# Edits to a minibinder against a gammaproteobacterial host attachment protein

A proline, set in a loop just ahead of a β-strand, marked the binding site on the target, a host attachment protein from Gammaproteobacteria. A 69-residue minibinder met this loop and strand with two helices. All structures were modelled, and every effect on binding described here came from calculation rather than experiment.

Target sequence: MEKTWIVVADSTHARIFYACNRVQPLTPVTELSFPEARLRTQDIYSDRPGRVFESADESRSAMEPPDVRDQQQHAFAREICEKLDAGRNQQKFAALMLVAPPAFLGAMRHSMNSQLGKMVEKNVQKNLVMEEESRIREYLFN

Starting binder sequence: SQEEIERKLFRLIYNHLKRMRPYAREKGLSREEMLRQVFDPIYTVWEGEVTREAFERVFREAERAFFSQ

Predicted starting complex, target first:
């Protein structure tokens, strides 16, 4: 089988593995996490939910609280794809497999350049981030 | 830093040795065969991030730590 990187992710955590066959335990490449200290404690803590909604009269797009989770999800998907593109430029893999919940899988696909997107051979629409490596391998190869 | 890079590499190798041991026992691999099957895939991922010499040094350290238990 081709040198393959496997991304197992959700909006908060990503585990990247390498495989060169279907039977050996997956080789860990790296793990990424949403930068929690930068976004959770500084930006969200000062928000007052009830008061943010009280002035929605200007327009449907004005005064709605920004969806911090969507912005974080998009930023994290971009960070993952930057790591993948670095690996592609260094010829570390020839194929990709993506495992993520549907919305986050879409976010990663939208963040990919065309060269990276062409390398995706499999998409699995599941959140397996917390699963043991052996379970992940079963989903991918069985 | 180089020291941080090598520390991360040590942990990756050590943890993968732990995963590979039951697989190696199931397949009847010798220790040398198991070690080669750990070494080669991880080096494929890490070449260019560290020199071959540095990778081999860190790998030997992880091997010694793993089997000295």
């Amino acid at each position: 089988m081709e040198k393959t990187w496997i991304v197992v992710a959700d909006s908060t955590h990503a585990r990247i593995f390498y495989a060169c066959n279907r039977v050996q335990p997956l080789t860990p490449v790296t793990e990424l996490s949403f930068p929690e200290a930068r976004l959770r404690t500084q930006d969200i803590y000062s928000d007052r939910p009830g008061r943010v909604f009280e002035s929605a009269d200007e327009s449907r797009s004005a005064m709605e609280p920004p969806d911090v989770r969507d912005q974080q999800q998009h930023a994290f998907a971009r960070e993952i794809c930057e790591k993948l593109d670095a690996g592609r430029n260094q010829q570390k893999f020839a194929a990709l497999m993506l495992v993520a919940p549907p919305a986050f899988l879409g976010a990663m696909r939208h963040s990919m350049n065309s060269q990276l997107g062409k390398m995706v051979e499999k998409n699995v629409q599941k959140n397996l981030v917390m699963e043991e490596e052996s379970r992940i391998r079963e989903y991918l190869f069985n | 830093s180089q020291e941080e890079i090598e520390r991360k590499l040590f942990r990756l190798i050590y943890n993968h040795l732990k995963r590979m041991r039951p697989y190696a026992r199931e397949k009847g691999l010798s220790r040398e065969e198991m070690l080669r099957q750990v070494f080669d895939p991880i080096y494929t991922v890490w070449e260019g991030e560290v020199t071959r010499e540095a990778f081999e040094r860190v790998f030997r350290e992880a091997e010694r730590a793993f089997f000295s238990q």

Initially, binder helix 1 laid His16, Arg19, Met20 and Tyr23 against that proline, target Pro25, while helix 2 reached target Tyr18, Thr27, Val29 and Lys92. Each mutant was compared with the parent sequence, meaning the best design up to that point. Residues belong to the binder unless identified as the target's.

## 1. Gln37 to Val and Glu49 to Trp

All told, the mutant combining Gln37 to Val and Glu49 to Trp was predicted to bind the target much more weakly. Gln37, on helix 2, had only grazed target Gln24, and the loop residue Glu49 had no lasting contact. The mutant could not be placed reliably on the target, so the loss could not be traced to either edit. Both were discarded.

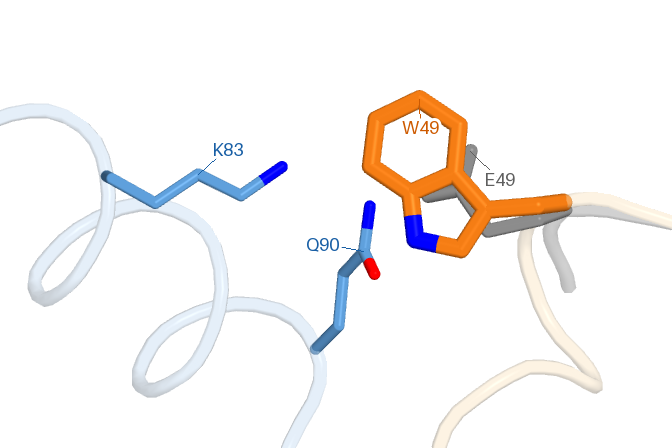
Glu49 to Trp near target Lys83 and Gln90, with the mutant overlaid on the earlier pose, the old side chain in gray, the new in orange and target residues in blue. Here and below, any dashes link polar atoms that lie close in one sampled model; a bond that most other predictions lack is treated as absent in the text.

## 2. His16 to Glu and Ile42 to Val

Introducing His16 to Glu and Ile42 to Val left the predicted affinity essentially unchanged. His16 had rested against target Pro25, Thr27 and Pro28 and hydrogen-bonded to the threonine, whereas glutamate retained only the contact with target Pro28. On helix 2, the shorter Val42 scarcely reached target Thr27. A new backbone hydrogen bond between Gln37 and target Gln24 may have offset these losses. Neither edit was kept.

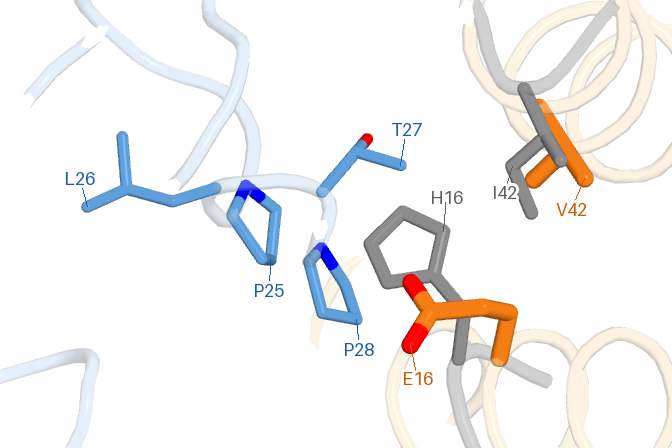
His16 to Glu and Ile42 to Val beside target Pro25, Leu26, Thr27 and Pro28.

## 3. Thr44 to Asn

Thr44 to Asn probably improved binding, according to the prediction. On helix 2, threonine had merely brushed target Lys92. Asparagine lay against target Lys3 and Tyr18 and formed a backbone hydrogen bond with target Lys92, although Ile42 loosened from target Thr27. The amide's longer reach and polarity plausibly suited this patch of lysines and tyrosine. Asn44 entered the parent sequence.

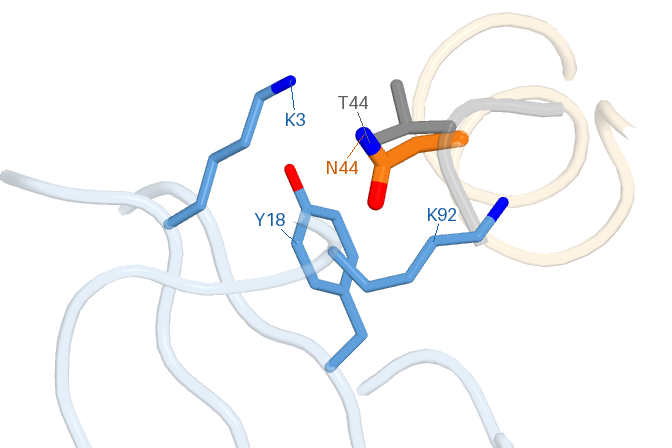
Thr44 to Asn with target Lys3, Tyr18 and Lys92.

## 4. Pro41 to Ser

The Pro41 to Ser mutant was predicted to bind more strongly. Proline, on helix 2, had touched target Tyr18 and Thr27. Serine stayed against the threonine and exchanged the tyrosine contact for a hydrogen bond to target Gln24. Proline cannot donate hydrogen bonds, so a small hydroxyl side chain may have matched these polar neighbors better. Ser41 was carried forward.

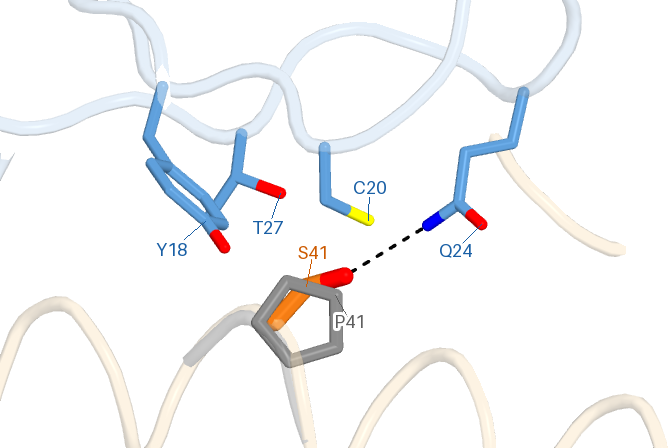
Pro41 to Ser with target Tyr18, Cys20, Gln24 and Thr27.

## 5. Met20 to Glu and Ile42 to Leu

Introducing Met20 to Glu and Ile42 to Leu sharply decreased the computed affinity. Met20 had covered target Pro25, while Ile42 had only skimmed target Thr27. No dependable binding pose emerged for the mutant. A carboxylate would be a poor partner for the nonpolar proline ring, but the two edits were not separated, and both were dropped.

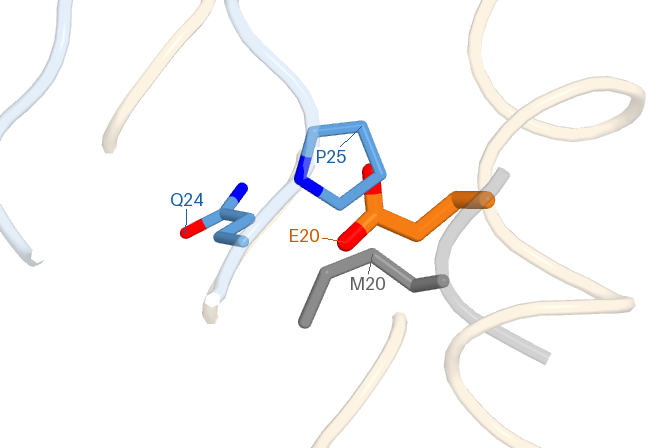
Met20 to Glu near target Gln24 and Pro25.

## 6. Asn44 to Tyr

Asn44 to Tyr was predicted to impair binding severely. Tyrosine preserved the asparagine's contacts and added a hydrogen bond to target Lys3. Elsewhere, however, the hydrogen bonds from His16 to target Thr27 and from Ser41 to target Gln24 disappeared. Arg19 also left target Pro28 for target Glu133, coming close to the like-charged target Arg15. The local gain seemed to be outweighed by these wider changes, and Asn44 stayed.

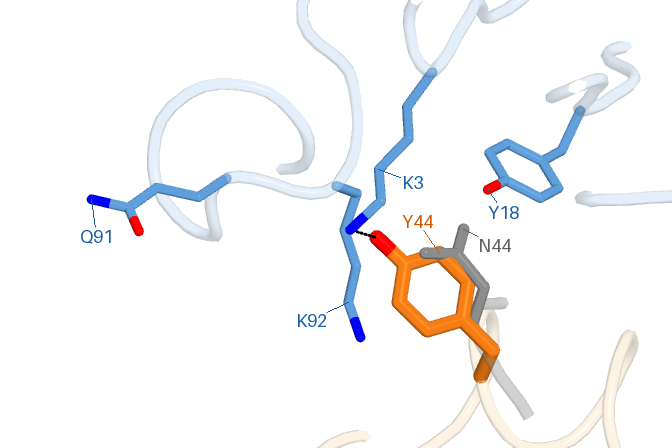
Asn44 to Tyr with target Lys3, Tyr18, Gln91 and Lys92.

## 7. His16 to Gln and Met20 to Tyr

Overall, the mutant with His16 to Gln and Met20 to Tyr bound more strongly in the modelling. Gln16 traded the histidine's contacts with target Pro25 and Thr27 for a hydrogen bond to the backbone of target Leu26. Tyr20 covered target Pro25, as methionine had, and also hydrogen-bonded to target Gln24.

Meanwhile, Ser41 switched its hydrogen bond to target Thr27, Gln37 settled against target Gln24, and Arg19 moved onto target Glu133. Aromatic rings pair well with proline, and amides with exposed backbone, so either edit could have contributed. Both joined the parent sequence.

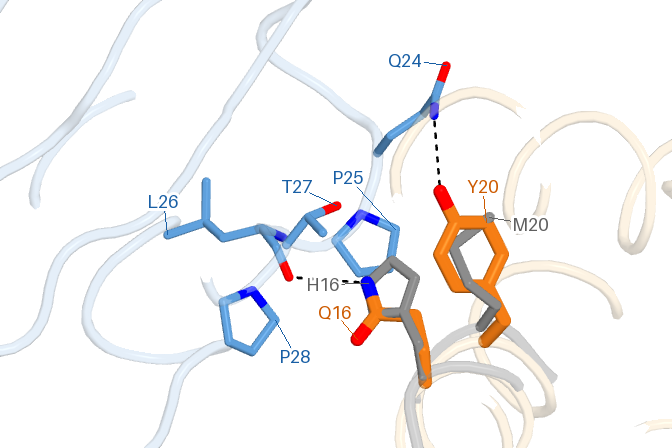
His16 to Gln and Met20 to Tyr along target Gln24 through Pro28.

## 8. Gln37 to His

Introducing Gln37 to His greatly decreased the predicted affinity. Histidine lay against target Gln24, as glutamine had, and even added a hydrogen bond to it. The contacts therefore did not explain the decline. Gln37 was retained.

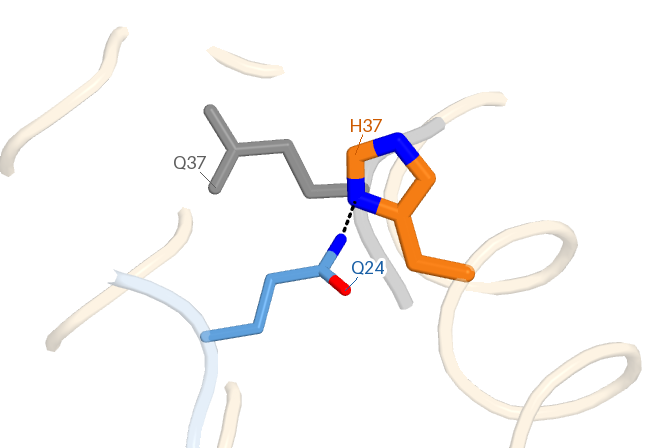
Gln37 to His beside target Gln24.

## 9. Tyr20 to Ser

Tyr20 to Ser probably impaired binding, as computed. Serine lost the hydrogen bond to target Gln24 and hardly reached target Pro25, presumably leaving the loop less covered. Arg19 also parted from target Glu133. New contacts elsewhere, including Lys27 against target Val23, apparently did not compensate, and the edit was set aside.

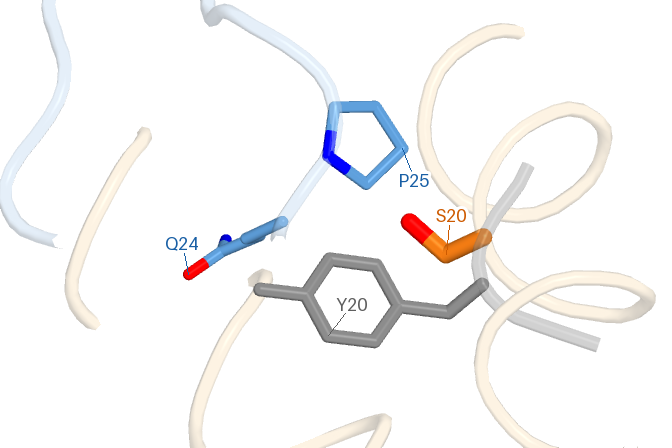
Tyr20 to Ser with target Gln24 and Pro25.

## 10. Gln16 to Met

On balance, the Gln16 to Met mutant was predicted to bind about as well as the parent sequence. Methionine gave up the hydrogen bond to the backbone of target Leu26 and made only glancing contacts from target Pro25 to Pro28. That bond was perhaps worth little, or was balanced by Val45 meeting target Thr27. Gln16 remained.

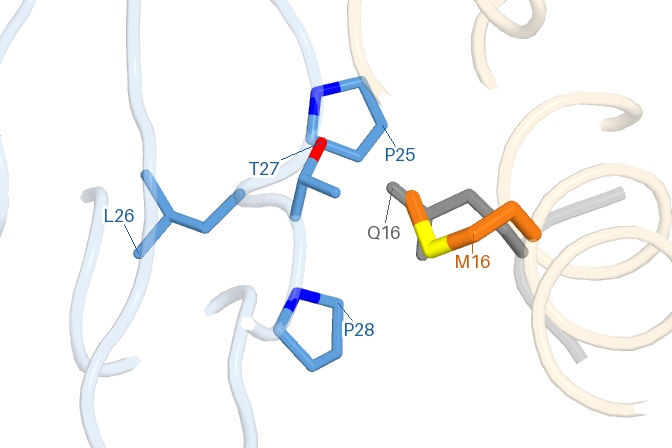
Gln16 to Met with target Pro25, Leu26, Thr27 and Pro28.

## 11. Tyr20 to Ile

Introducing Tyr20 to Ile lowered the modelled affinity steeply. Isoleucine still touched target Pro25 but offered no hydrogen bond to target Gln24, and Tyr23, one helical turn away, lost its packing against both. The β-branched side chain may have fitted the loop less well than a flat ring and displaced its neighbor. The edit was rejected.

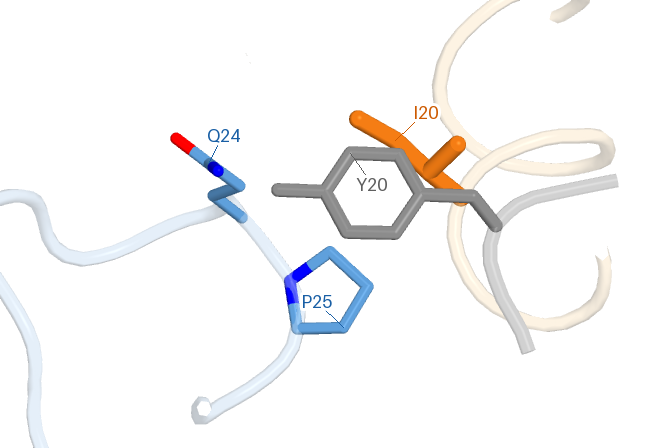
Tyr20 to Ile with target Gln24 and Pro25.

## 12. Leu12 to Ser, Tyr20 to Phe and Ile42 to Phe

Together, Leu12 to Ser, Tyr20 to Phe and Ile42 to Phe were predicted to improve binding. On helix 1, Ser12 largely relinquished the leucine's contact with target Pro28, while Phe42 reached both that proline and target Thr27 from helix 2. Phe20 lay against target Gln24 and Pro25 without the tyrosine's hydrogen bond.

Ser41 redirected its own hydrogen bond from target Thr27 to target Gln24, from which Gln37 withdrew. Giving each of the two prolines an aromatic partner may have helped, although no edit was isolated. All three were carried forward.

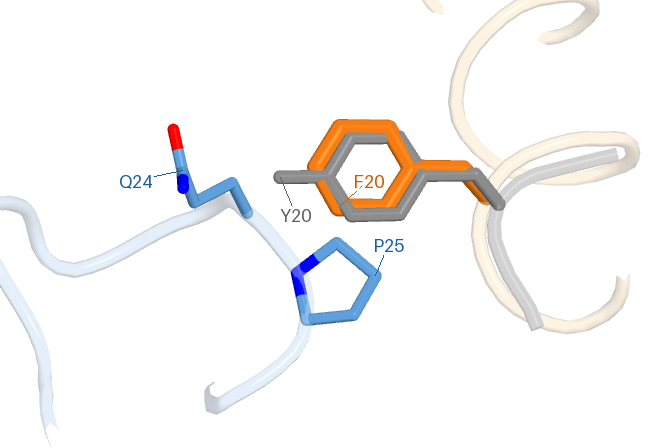
Tyr20 to Phe with target Gln24 and Pro25.

## 13. Phe20 to Ala

The Phe20 to Ala mutant was computed to bind more weakly. Where the ring had spanned target Gln24 and Pro25, the methyl group only brushed the proline. No other contacts changed, which suggested that the ring's packing itself contributed. Phe20 was kept.

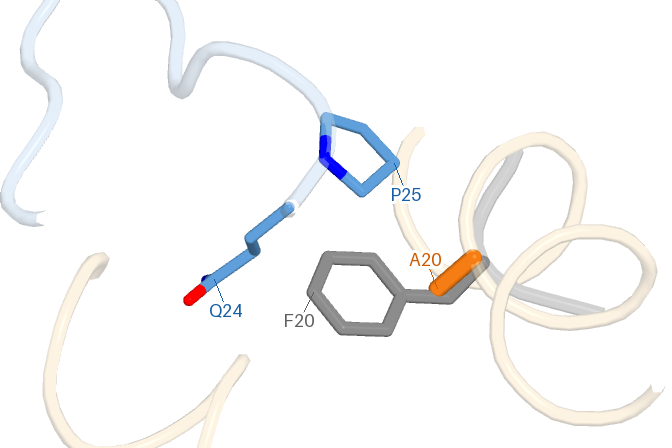
Phe20 to Ala with target Gln24 and Pro25.

## 14. Arg19 to Leu, Ser41 to Asn and Asn44 to Phe

Introducing Arg19 to Leu, Ser41 to Asn and Asn44 to Phe left the expected affinity about the same. Leu19 maintained contact with target Glu133 and added target Pro25, while Asn41 reproduced the serine's contacts, including its hydrogen bond. Phe44 kept the asparagine's contacts and also leaned on target Lys92. Val45 lost its backbone hydrogen bond to that lysine, and Gln37 gained a hydrogen bond to target Gln24.

A ring at position 44 was thus tolerated in this setting, so bulk alone seemed an inadequate explanation for the earlier tyrosine result. None of the edits was adopted.

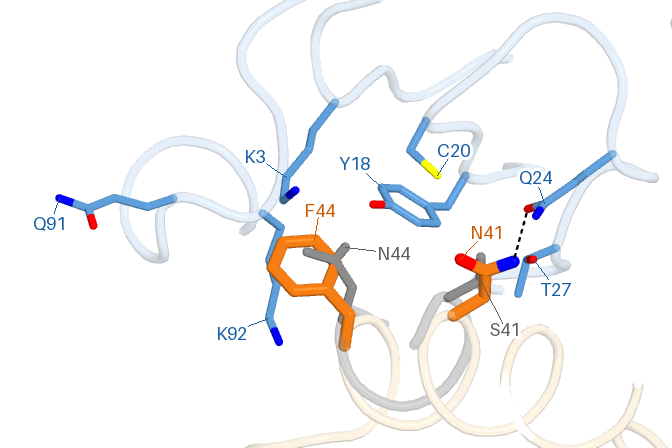
Ser41 to Asn and Asn44 to Phe among target residues including Lys3, Tyr18, Gln24, Thr27 and Lys92.

## 15. Phe20 to Ile

Phe20 to Ile probably impaired binding, and by a large predicted margin. Isoleucine held on to target Pro25 but lost target Gln24. Because alanine had made less contact at a smaller cost, lost packing could not be the whole explanation, and the branched shape may have been unsuitable. The parent sequence stood.

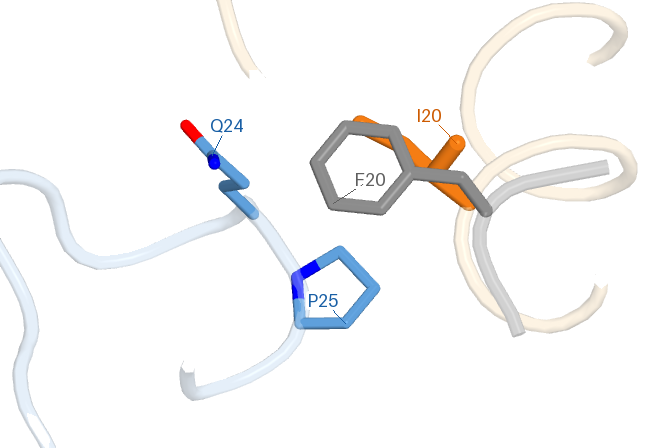
Phe20 to Ile with target Gln24 and Pro25.

## 16. Phe20 to Arg

All told, the Phe20 to Arg mutant was predicted to bind far more weakly. Arginine touched target Pro25 and hydrogen-bonded to its backbone and to target Thr27. It abandoned target Gln24, however, and the Ser41 hydrogen bond also moved to target Thr27. The new bonds may not have repaid the cost of drawing a charged group out of water. The edit was discarded.

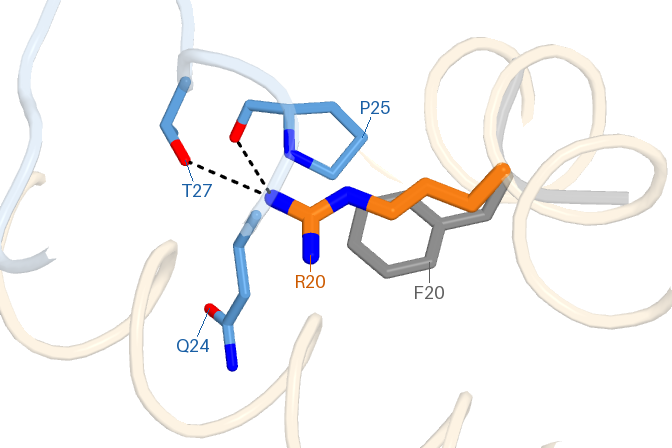
Phe20 to Arg with target Gln24, Pro25 and Thr27, the earlier binder overlaid on the new pose.

## 17. Phe42 to Val

Introducing Phe42 to Val left the computed affinity roughly unchanged. Valine lost target Pro28 and only grazed target Thr27, and Ser41 lost its contacts with target Gln24 and Thr27. In possible compensation, Gln16 packed against and hydrogen-bonded to target Thr27, while Arg19 reached target Pro28. The ring therefore appeared dispensable, although the parent sequence kept Phe42.

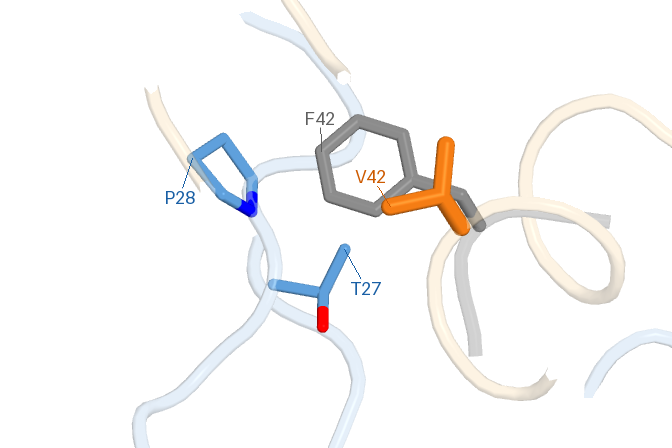
Phe42 to Val with target Thr27 and Pro28.

## The best design and what the target favored

Mutant 12 was the best design, with predicted binding far stronger than at the start and a confidently modelled interface. Its net edits were Leu12 to Ser, His16 to Gln, Met20 to Phe, Pro41 to Ser, Ile42 to Phe and Thr44 to Asn.

Final binder sequence: SQEEIERKLFRSIYNQLKRFRPYAREKGLSREEMLRQVFDSFYNVWEGEVTREAFERVFREAERAFFSQ

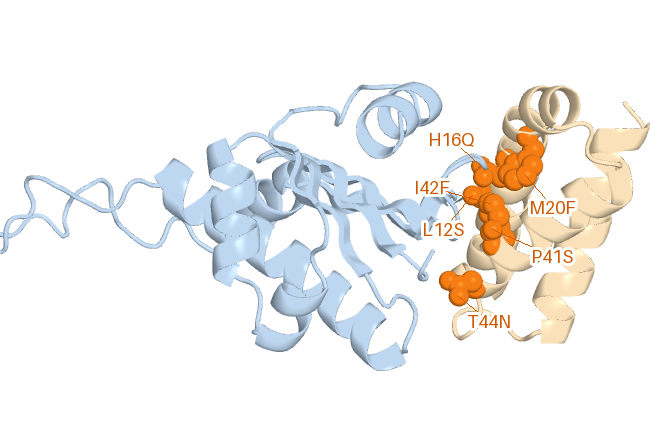
The final complex, with the target in pale blue, the binder in pale orange and side chains that differ from the start as orange spheres.

On helix 1, the predictions favored aromatic cover for the target loop from Val23 to Pro25, supplied by Phe or Tyr at position 20 alongside the unedited Tyr23. On helix 2, they favored a small polar residue such as Ser at position 41, near target Gln24 and Thr27, and Asn at position 44, against target Lys3 and Tyr18. Backbone hydrogen bonds linking Asn44, Val45 and Glu47 to target Lys92 completed the interface. Positions 16 and 42 made contacts but tolerated several side chains.

The predictions disfavored small, β-branched or charged residues at position 20, with Ile and Arg costing more than Ala or Ser. They also disfavored His at position 37 and Tyr at position 44. These two, like Arg20, each added hydrogen bonding at the edited position while predicted binding fell sharply, so a new bond was a poor guide unless weighed against the fit of the whole interface.